# Designing a nanobody against a YxcD family protein

The target is a YxcD family protein from Alicyclobacillus, or possibly one domain of it. The site is a mostly helical surface with a short loop, and it offers acidic, basic and hydrophobic side chains.

Target sequence: MFGRNRRDFELSEPDIADACCDFIANRLGCMPQDVLVQLTFSDEDGFGAEITVRGIREKPMQQLDLIDAIQEYVADRDRFRGGDSGVTHVELQFAEHRGVYAIVQFL

Starting nanobody (VHH): QVQLVESGGGLVQAGGSLRLSCAASGRTEGIKLMGWFRQAPGKEREFVAVVGWGSGYTDYAHSVKGRFTISRDNAKNTVYLQMNSLKPEDTAVYYCAVLGYNPDYEYYLYWGQGTQVTVSS

Here is the predicted structure of the unmutated complex.
Amino acid sequence: MFGRNRRDFELSEPDIADACCDFIANRLGCMPQDVLVQLTFSDEDGFGAEITVRGIREKPMQQLDLIDAIQEYVADRDRFRGGDSGVTHVELQFAEHRGVYAIVQFL
Amino acid sequence: QVQLVESGGGLVQAGGSLRLSCAASGRTEGIKLMGWFRQAPGKEREFVAVVGWGSGYTDYAHSVKGRFTISRDNAKNTVYLQMNSLKPEDTAVYYCAVLGYNPDYEYYLYWGQGTQVTVSS
Repeated sequence: MFGRNRRDFELSEPDIADACCDFIANRLGCMPQDVLVQLTFSDEDGFGAEITVRGIREKPMQQLDLIDAIQEYVADRDRFRGGDSGVTHVELQFAEHRGVYAIVQFL
Repeated sequence: QVQLVESGGGLVQAGGSLRLSCAASGRTEGIKLMGWFRQAPGKEREFVAVVGWGSGYTDYAHSVKGRFTISRDNAKNTVYLQMNSLKPEDTAVYYCAVLGYNPDYEYYLYWGQGTQVTVSS
């Protein structure tokens, strides 16, 4: 059983973009810095991301892909410090002055 | 598959500064995090600092916040640790570490051989 208290926190748009870069790079076998991410939000389509790798447009990320990327990103940070990865709940949000951000809760 | 080479350790008086470097080579495509740990004689290895390879996210052990700064040079696959206001309690072997994933989404964590930092009174 995971016995460590964890607080909710937020990921900014740059953090989410970084999580997406890592997610794509790992799956394509390239460097994260080769990946360009443009986070998207609309009332019709919800959250997503446009992906370009070394100037070539790739398949866009869907909302579930963003959630997966964020969960992996948080788990990697926790594992590096010597923690055990916990289960997280991720809520994507949009605000005009902030852009896309996420609220992450450890369960 | 990833080789880590540390440098910059040495002997310094309390209040002084040192800058550690760690260069990664080999299969570096999947690097996600790099950072530093340390181990003093008779103690367990402890986390010091980490930097994210994408966004530049950083985090620090409480004992070094405000005194140590981690930074990176992605073009050289190198991470640095600037250590200021050093105390005798900072005396330890400092290890570079890298966390990444290979194309099969398998986790790896590699360690350097360590560099000695000794802070005298």

Numbering runs sequentially along each chain and follows no antibody scheme. The nanobody's binding loops, CDR1 to CDR3, and part of its framework face two stretches of the target, roughly Pro14 to Gln33 and Tyr73 to Arg81. All structures and binding outcomes here are computed estimates, and none has been measured.

Each variant is built on and compared with the reference, the best design up to that point.

## Y105K

Q: What happens when lysine replaces the binder's Tyr105 in CDR3?

A: The variant ranks about the same, and the reference stays. Tyrosine rests against target Asn26, while lysine finds no lasting partner, so that contact seems to matter little here.

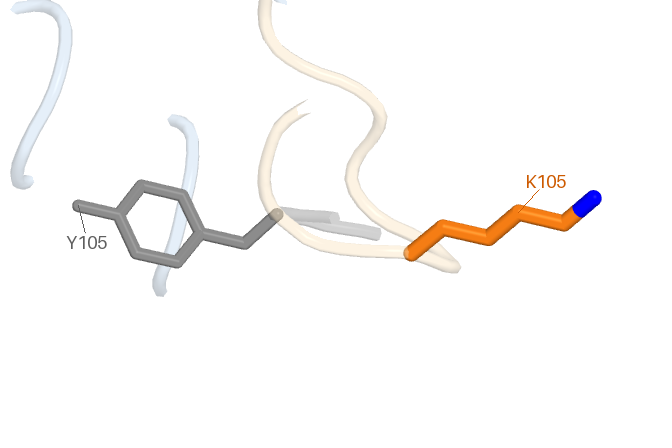
Y105K is shown with the old side chain gray and the new one orange; target residues, blue in other close-ups, are too distant to appear. These views use one predicted model apiece and draw its polar contacts as dashes; some don't hold up in repeat predictions, and the text doesn't count them.

## D59F

Q: How does phenylalanine fare in place of Asp59 in CDR2?

A: Predicted binding is far weaker, so aspartate stays. Asp59 forms a salt bridge with target Arg81, which an uncharged ring cannot do. The variant has no reliable pose, leaving lost charge and added bulk both plausible causes.

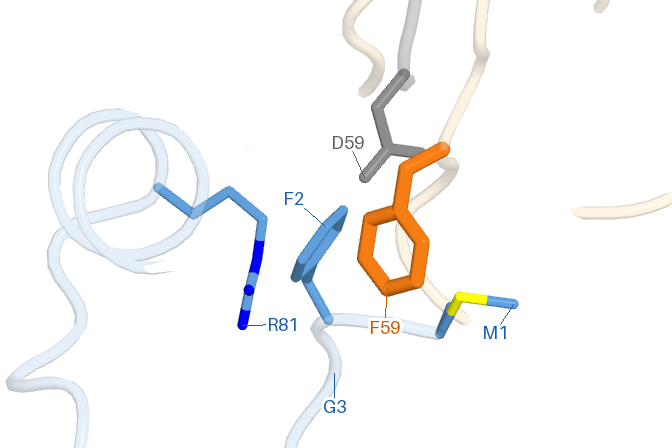
D59F is shown with target Met1, Phe2, Gly3 and Arg81.

## S55T

Q: What does threonine do at CDR2 position 55?

A: The modelled interaction gets stronger, and S55T enters the reference. Serine hydrogen-bonds to target Asp18 and Tyr73, whereas threonine keeps only the packing against Asp18. Binder Glu29 also loses its packing with target Met31. The extra methyl group may improve the local fit, but the contacts do not explain the gain.

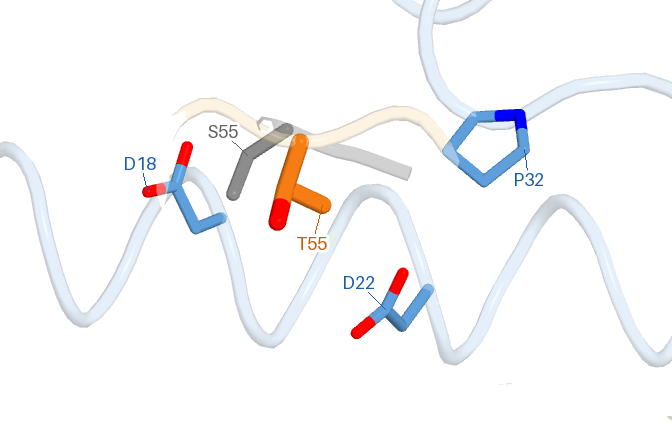
S55T appears with target Asp18, Asp22 and Pro32.

## L33P

Q: What if Leu33 in CDR1 becomes proline?

A: This variant ranks worse and is dropped. Leucine lies against target Asp76, Arg77 and Phe80, but proline misses Arg77. The pose shifts: binder Trp53 meets target Met31 and Pro32, while binder Thr55 and Tyr101 leave target Asp18 and Asp76, respectively. Proline's constrained backbone may distort the loop.

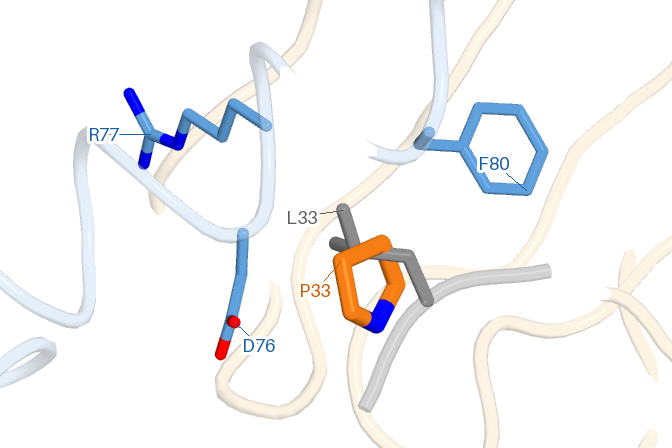
L33P is drawn with target Asp76, Arg77 and Phe80.

## Y57F

Q: What follows from removing the hydroxyl of Tyr57 in CDR2?

A: The variant is predicted to bind more weakly, so tyrosine remains. Either ring touches target Arg77, but the binder shifts. Its Leu33 and Leu99 lose contact with target Asp76, although its Lys32 gains a salt bridge to target Asp22. The hydroxyl may help set the orientation.

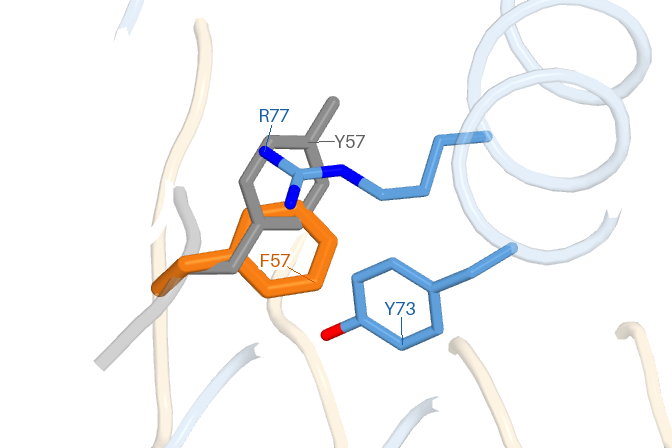
Y57F is shown beside target Tyr73 and Arg77.

## G54S, Y57W, L99A and Y107R

Q: How do G54S and Y57W in CDR2 fare together with L99A and Y107R in CDR3?

A: The combination is predicted to bind more tightly, and all four edits carry forward. Ser54 hydrogen-bonds to target Asp18, where glycine only grazes Pro32 and Gln33. Trp57 keeps the packing against target Arg77 and adds a hydrogen bond to Tyr73. Ala99 retains target Phe80 but gives up Asp76 and Arg79. Arg107 trades packing against target Arg79 for a salt bridge to Asp76.

The pose also shifts, letting binder Lys32 pair with target Asp18 and Asp22. Better matching of these acidic residues may explain the gain, but this variant cannot assign it to any one edit.

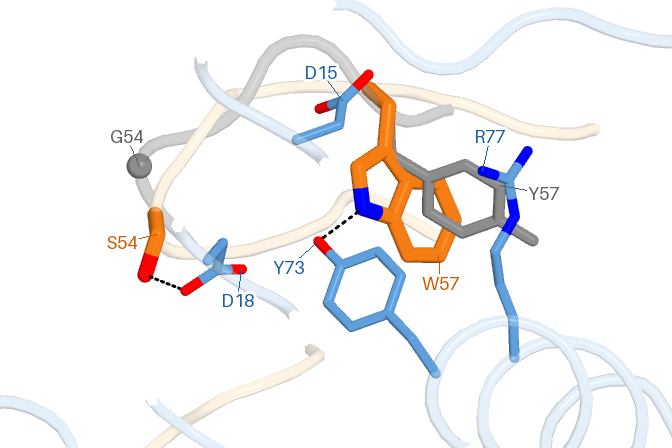
Y57W and G54S appear with target Asp15, Asp18, Tyr73 and Arg77.

## S54G

Q: What happens when binder Ser54 alone returns to glycine?

A: The modelled interaction gets weaker, and serine is kept. The hydrogen bond to target Asp18 disappears, as does binder Thr55's packing against that residue. This isolates one of the previous four edits and suggests that serine contributes in its own right.

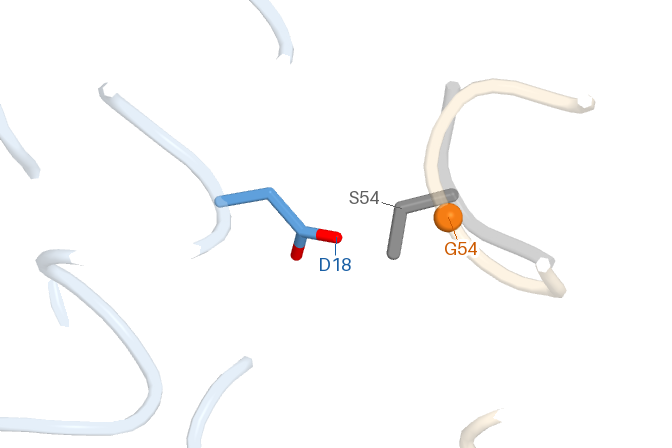
S54G is drawn beside target Asp18.

## G35L

Q: How does leucine fare in place of Gly35 in CDR1?

A: It ranks far worse and is discarded. Glycine only brushes target Phe80, and with leucine the complex cannot be modelled confidently. A side chain here may fill the space that Phe80 needs.

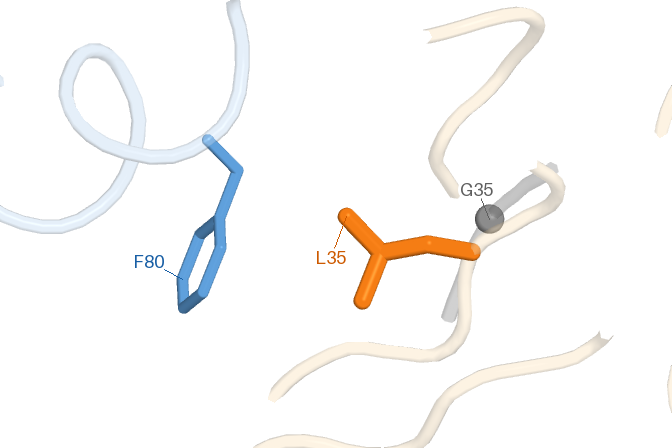
G35L is shown with target Phe80.

## K32N

Q: What if asparagine replaces Lys32 in CDR1?

A: Predicted binding weakens sharply, so lysine stays. Lys32 forms salt bridges with target Asp18 and Asp22. Asparagine is shorter and neutral, which probably accounts for the drop, though the variant yields no trustworthy pose to inspect.

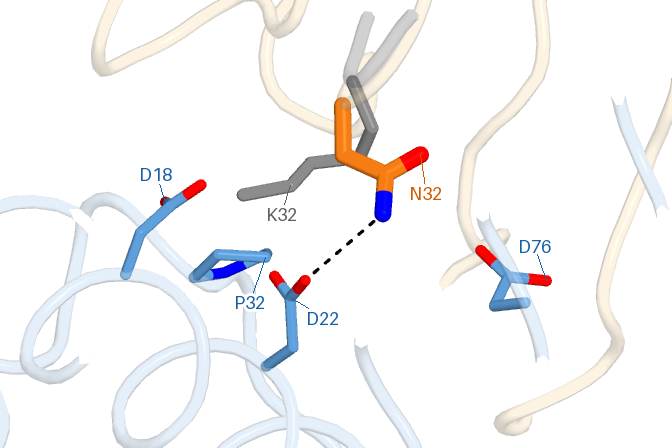
K32N appears with target Asp18, Asp22, Pro32 and Asp76.

## D59S, A99L, Y105P and R107K

Q: What comes of combining D59S in CDR2 with A99L, Y105P and R107K in CDR3?

A: The set ranks far worse, and none of it is kept. In the reference, Asp59 and Arg107 pair with target Arg81 and Asp76, while Ala99 and Tyr105 touch target Phe80 and Cys30, respectively. With the new pose uncertain and four edits made at once, no single cause can be identified.

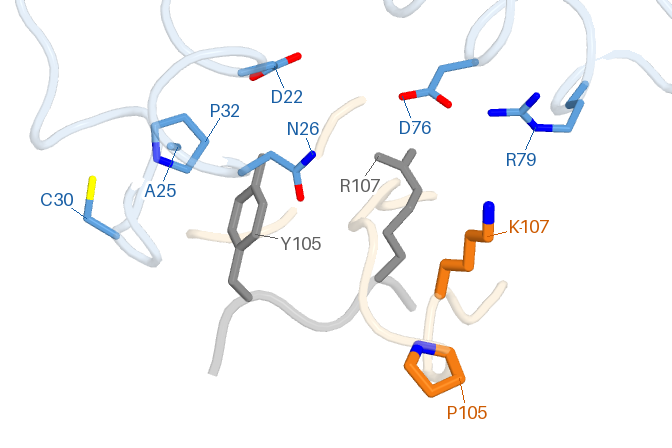
Y105P and R107K are laid onto the earlier pose, with target residues including Asn26, Cys30, Asp76 and Arg79.

## L33I

Q: How does isoleucine compare with leucine at CDR1 position 33?

A: The modelled interaction is essentially unchanged, and leucine stays. Isoleucine keeps target Phe80 and also reaches Arg77. A similarly sized aliphatic side chain seems acceptable, but the added contact brings no clear benefit.

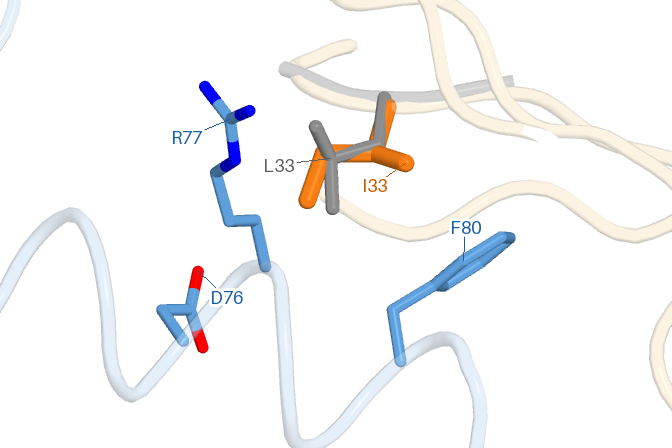
L33I is drawn with target Asp76, Arg77 and Phe80.

## M34F

Q: What does phenylalanine do in place of Met34 in CDR1?

A: The variant ranks better and becomes the reference. Both residues make only glancing contact with target Phe80, so the interface offers no explanation. This position usually points into the nanobody's core, where phenylalanine might steady the loop.

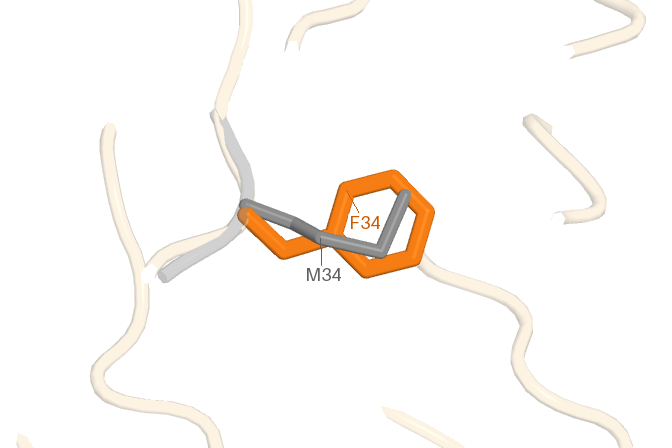
M34F is shown with no target residue near enough to draw.

## D59G

Q: What if Asp59 in CDR2 becomes glycine?

A: The variant is predicted to bind more weakly and is set aside. The salt bridge to target Arg81 is lost, although binder Leu33 gains contact with target Arg77. Since both glycine and phenylalanine rank below aspartate, the negative charge probably matters.

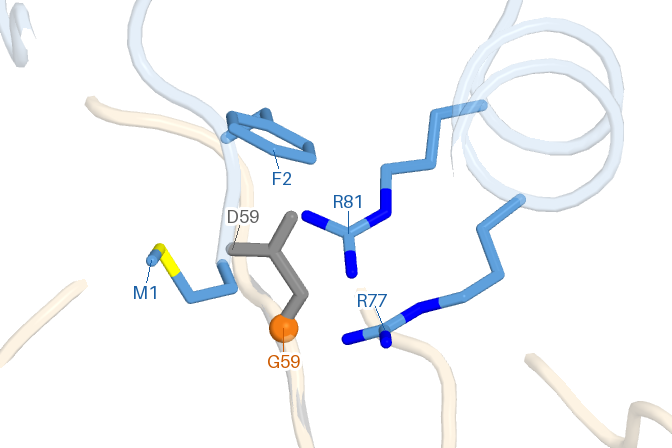
D59G appears with target Met1, Phe2, Arg77 and Arg81.

## K32N with Phe34 present

Q: How does K32N fare on the reference that now carries Phe34?

A: It again ranks far worse, and lysine remains. This time there is a pose to read: asparagine scarcely reaches target Asp22 and Asp76, and the salt bridges to Asp18 and Asp22 are gone. Binder Ala97 also loses target Phe80. The repeat supports a need for a long, positive side chain here.

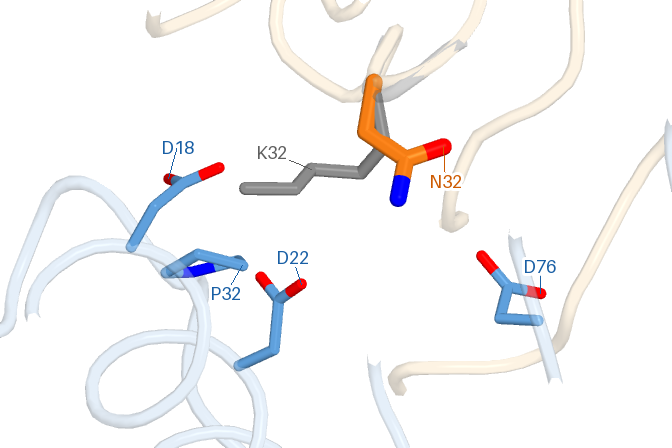
K32N is shown among target Asp18, Asp22, Pro32 and Asp76.

## F34L, P103K, Y105R and R107Y

Q: What happens when F34L in CDR1 accompanies P103K, Y105R and R107Y in CDR3?

A: The modelled interaction gets weaker, so the reference stands. Position 105 leaves target Gly29 and Cys30 for Asn26, losing a hydrogen bond to the Gly29 backbone. Tyr107 lies against target Arg79, removing a close approach of like charges but also the salt bridge to Asp76. Binder positions 34 and 103 have little or no target contact in either design. Any of the four edits could contribute.

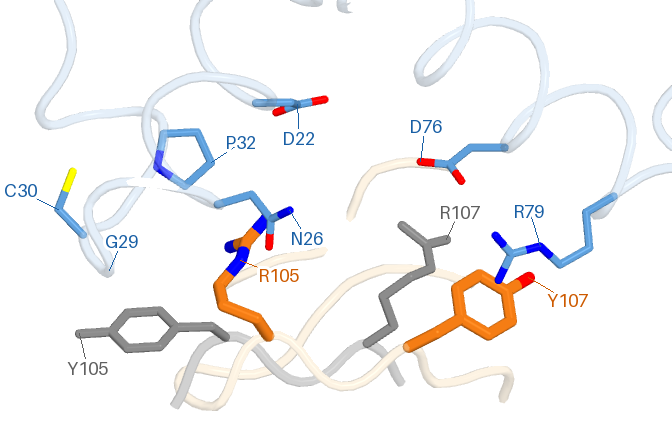
Y105R and R107Y appear with target residues including Asn26, Gly29, Cys30, Asp76 and Arg79.

## T55E

Q: How does glutamate fare at CDR2 position 55?

A: The variant is predicted to bind far more weakly, and threonine stays. Thr55 fits against target Pro14, Asp15 and Asp18 and hydrogen-bonds to Asp15. Glutamate keeps the Pro14 packing but puts a negative charge beside Asp15, making repulsion a likely cause.

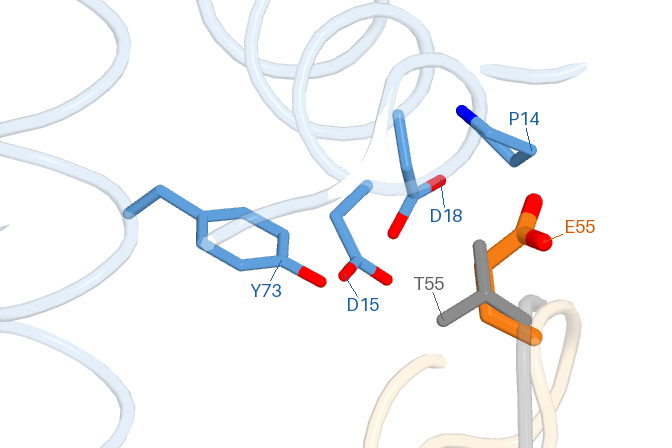
T55E is drawn with target Pro14, Asp15, Asp18 and Tyr73.

## L33W

Q: What does tryptophan do at CDR1 position 33?

A: It ranks worse and is not kept. Leucine touches target Phe80, while tryptophan also reaches Tyr73, Asp76 and Arg77 and hydrogen-bonds to Asp76. However, binder Phe47 loses target Phe80, and binder Trp57 loses its hydrogen bond to target Tyr73. The large ring seems to gain contacts at its neighbours' expense.

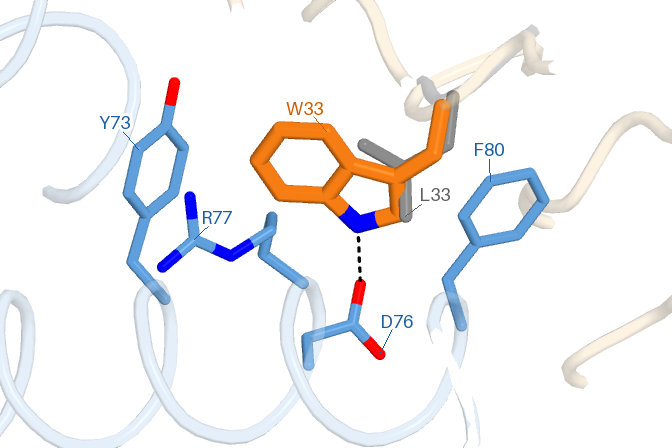
L33W is shown with target Tyr73, Asp76, Arg77 and Phe80.

## E29G

Q: What if Glu29 in CDR1 becomes glycine?

A: Predicted binding stays about level, and the reference is unchanged. Either residue merely skims target Met31 and Gln33, suggesting that this side chain contributes little.

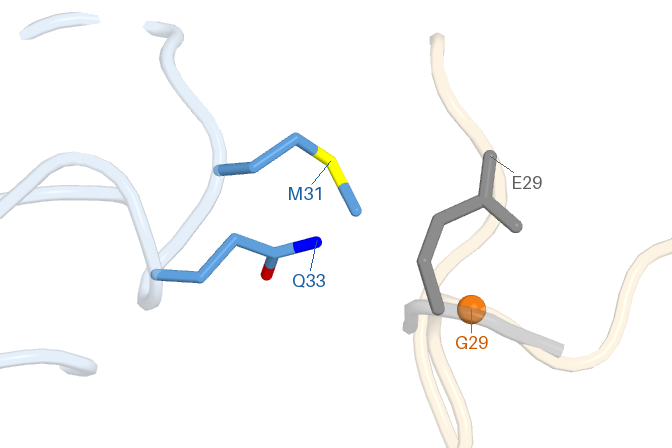
E29G appears beside target Met31 and Gln33.

## K32P, F34L, S54N and W57F

Q: How do K32P and F34L in CDR1 fare alongside S54N and W57F in CDR2?

A: The modelled interaction gets much weaker, and the variant is dropped. The edits replace the residues that form salt bridges with target Asp18 and Asp22 and hydrogen bonds with Asp18 and Tyr73. Losing binder Lys32 could be enough, judging by K32N, but no dependable pose emerges and the effects cannot be separated.

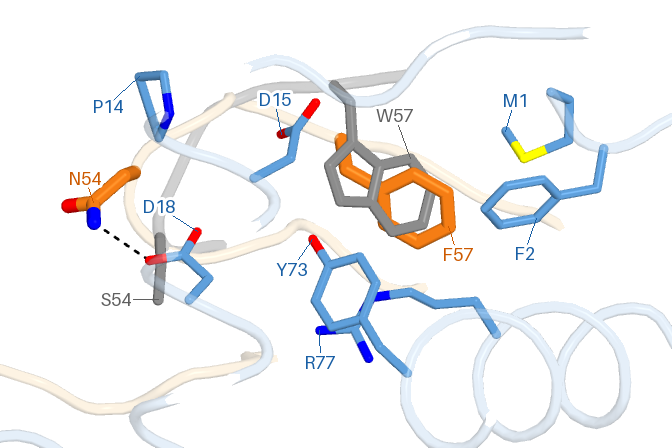
W57F and S54N are drawn with target residues including Asp15, Asp18, Tyr73 and Arg77.

## The final design and what the target wants

The best design is the M34F variant, which also carries G54S, S55T, Y57W, L99A and Y107R. It ranks far better than the start, and its interface is predicted with confidence.

Final sequence: QVQLVESGGGLVQAGGSLRLSCAASGRTEGIKLFGWFRQAPGKEREFVAVVGWSTGWTDYAHSVKGRFTISRDNAKNTVYLQMNSLKPEDTAVYYCAVAGYNPDYERYLYWGQGTQVTVSS

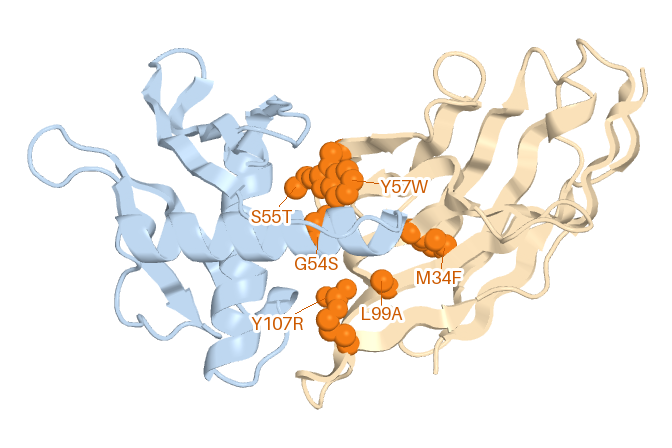
The whole final complex shows the target in pale blue and the binder in pale orange, with side chains that differ from the start as orange spheres.

The predictions favor a roomy hydrophobic pocket around target Phe80, lined by binder Leu33, Phe37, Phe47, Val50, Ala97, Ala99 and Leu109. They prefer glycine at binder position 35, leucine or isoleucine at 33, and phenylalanine over methionine at 34.

Around that pocket, they favor complementary charges: binder Lys32 against target Asp18 and Asp22, and binder Asp59 against target Arg81. Small hydroxyl-bearing residues, Ser54 and Thr55, suit the target's Asp15 and Asp18. Binder Trp57 against target Tyr73 and Arg77, and binder Arg107 against target Asp76, also fit, though they and Ala99 are supported only as part of a group. Binder positions 29 and 105 tolerate the single edits tried.

The predictions argue against removing the charges at binder positions 32 and 59, placing an acid at 55, adding bulk at 35, or using proline or tryptophan at 33.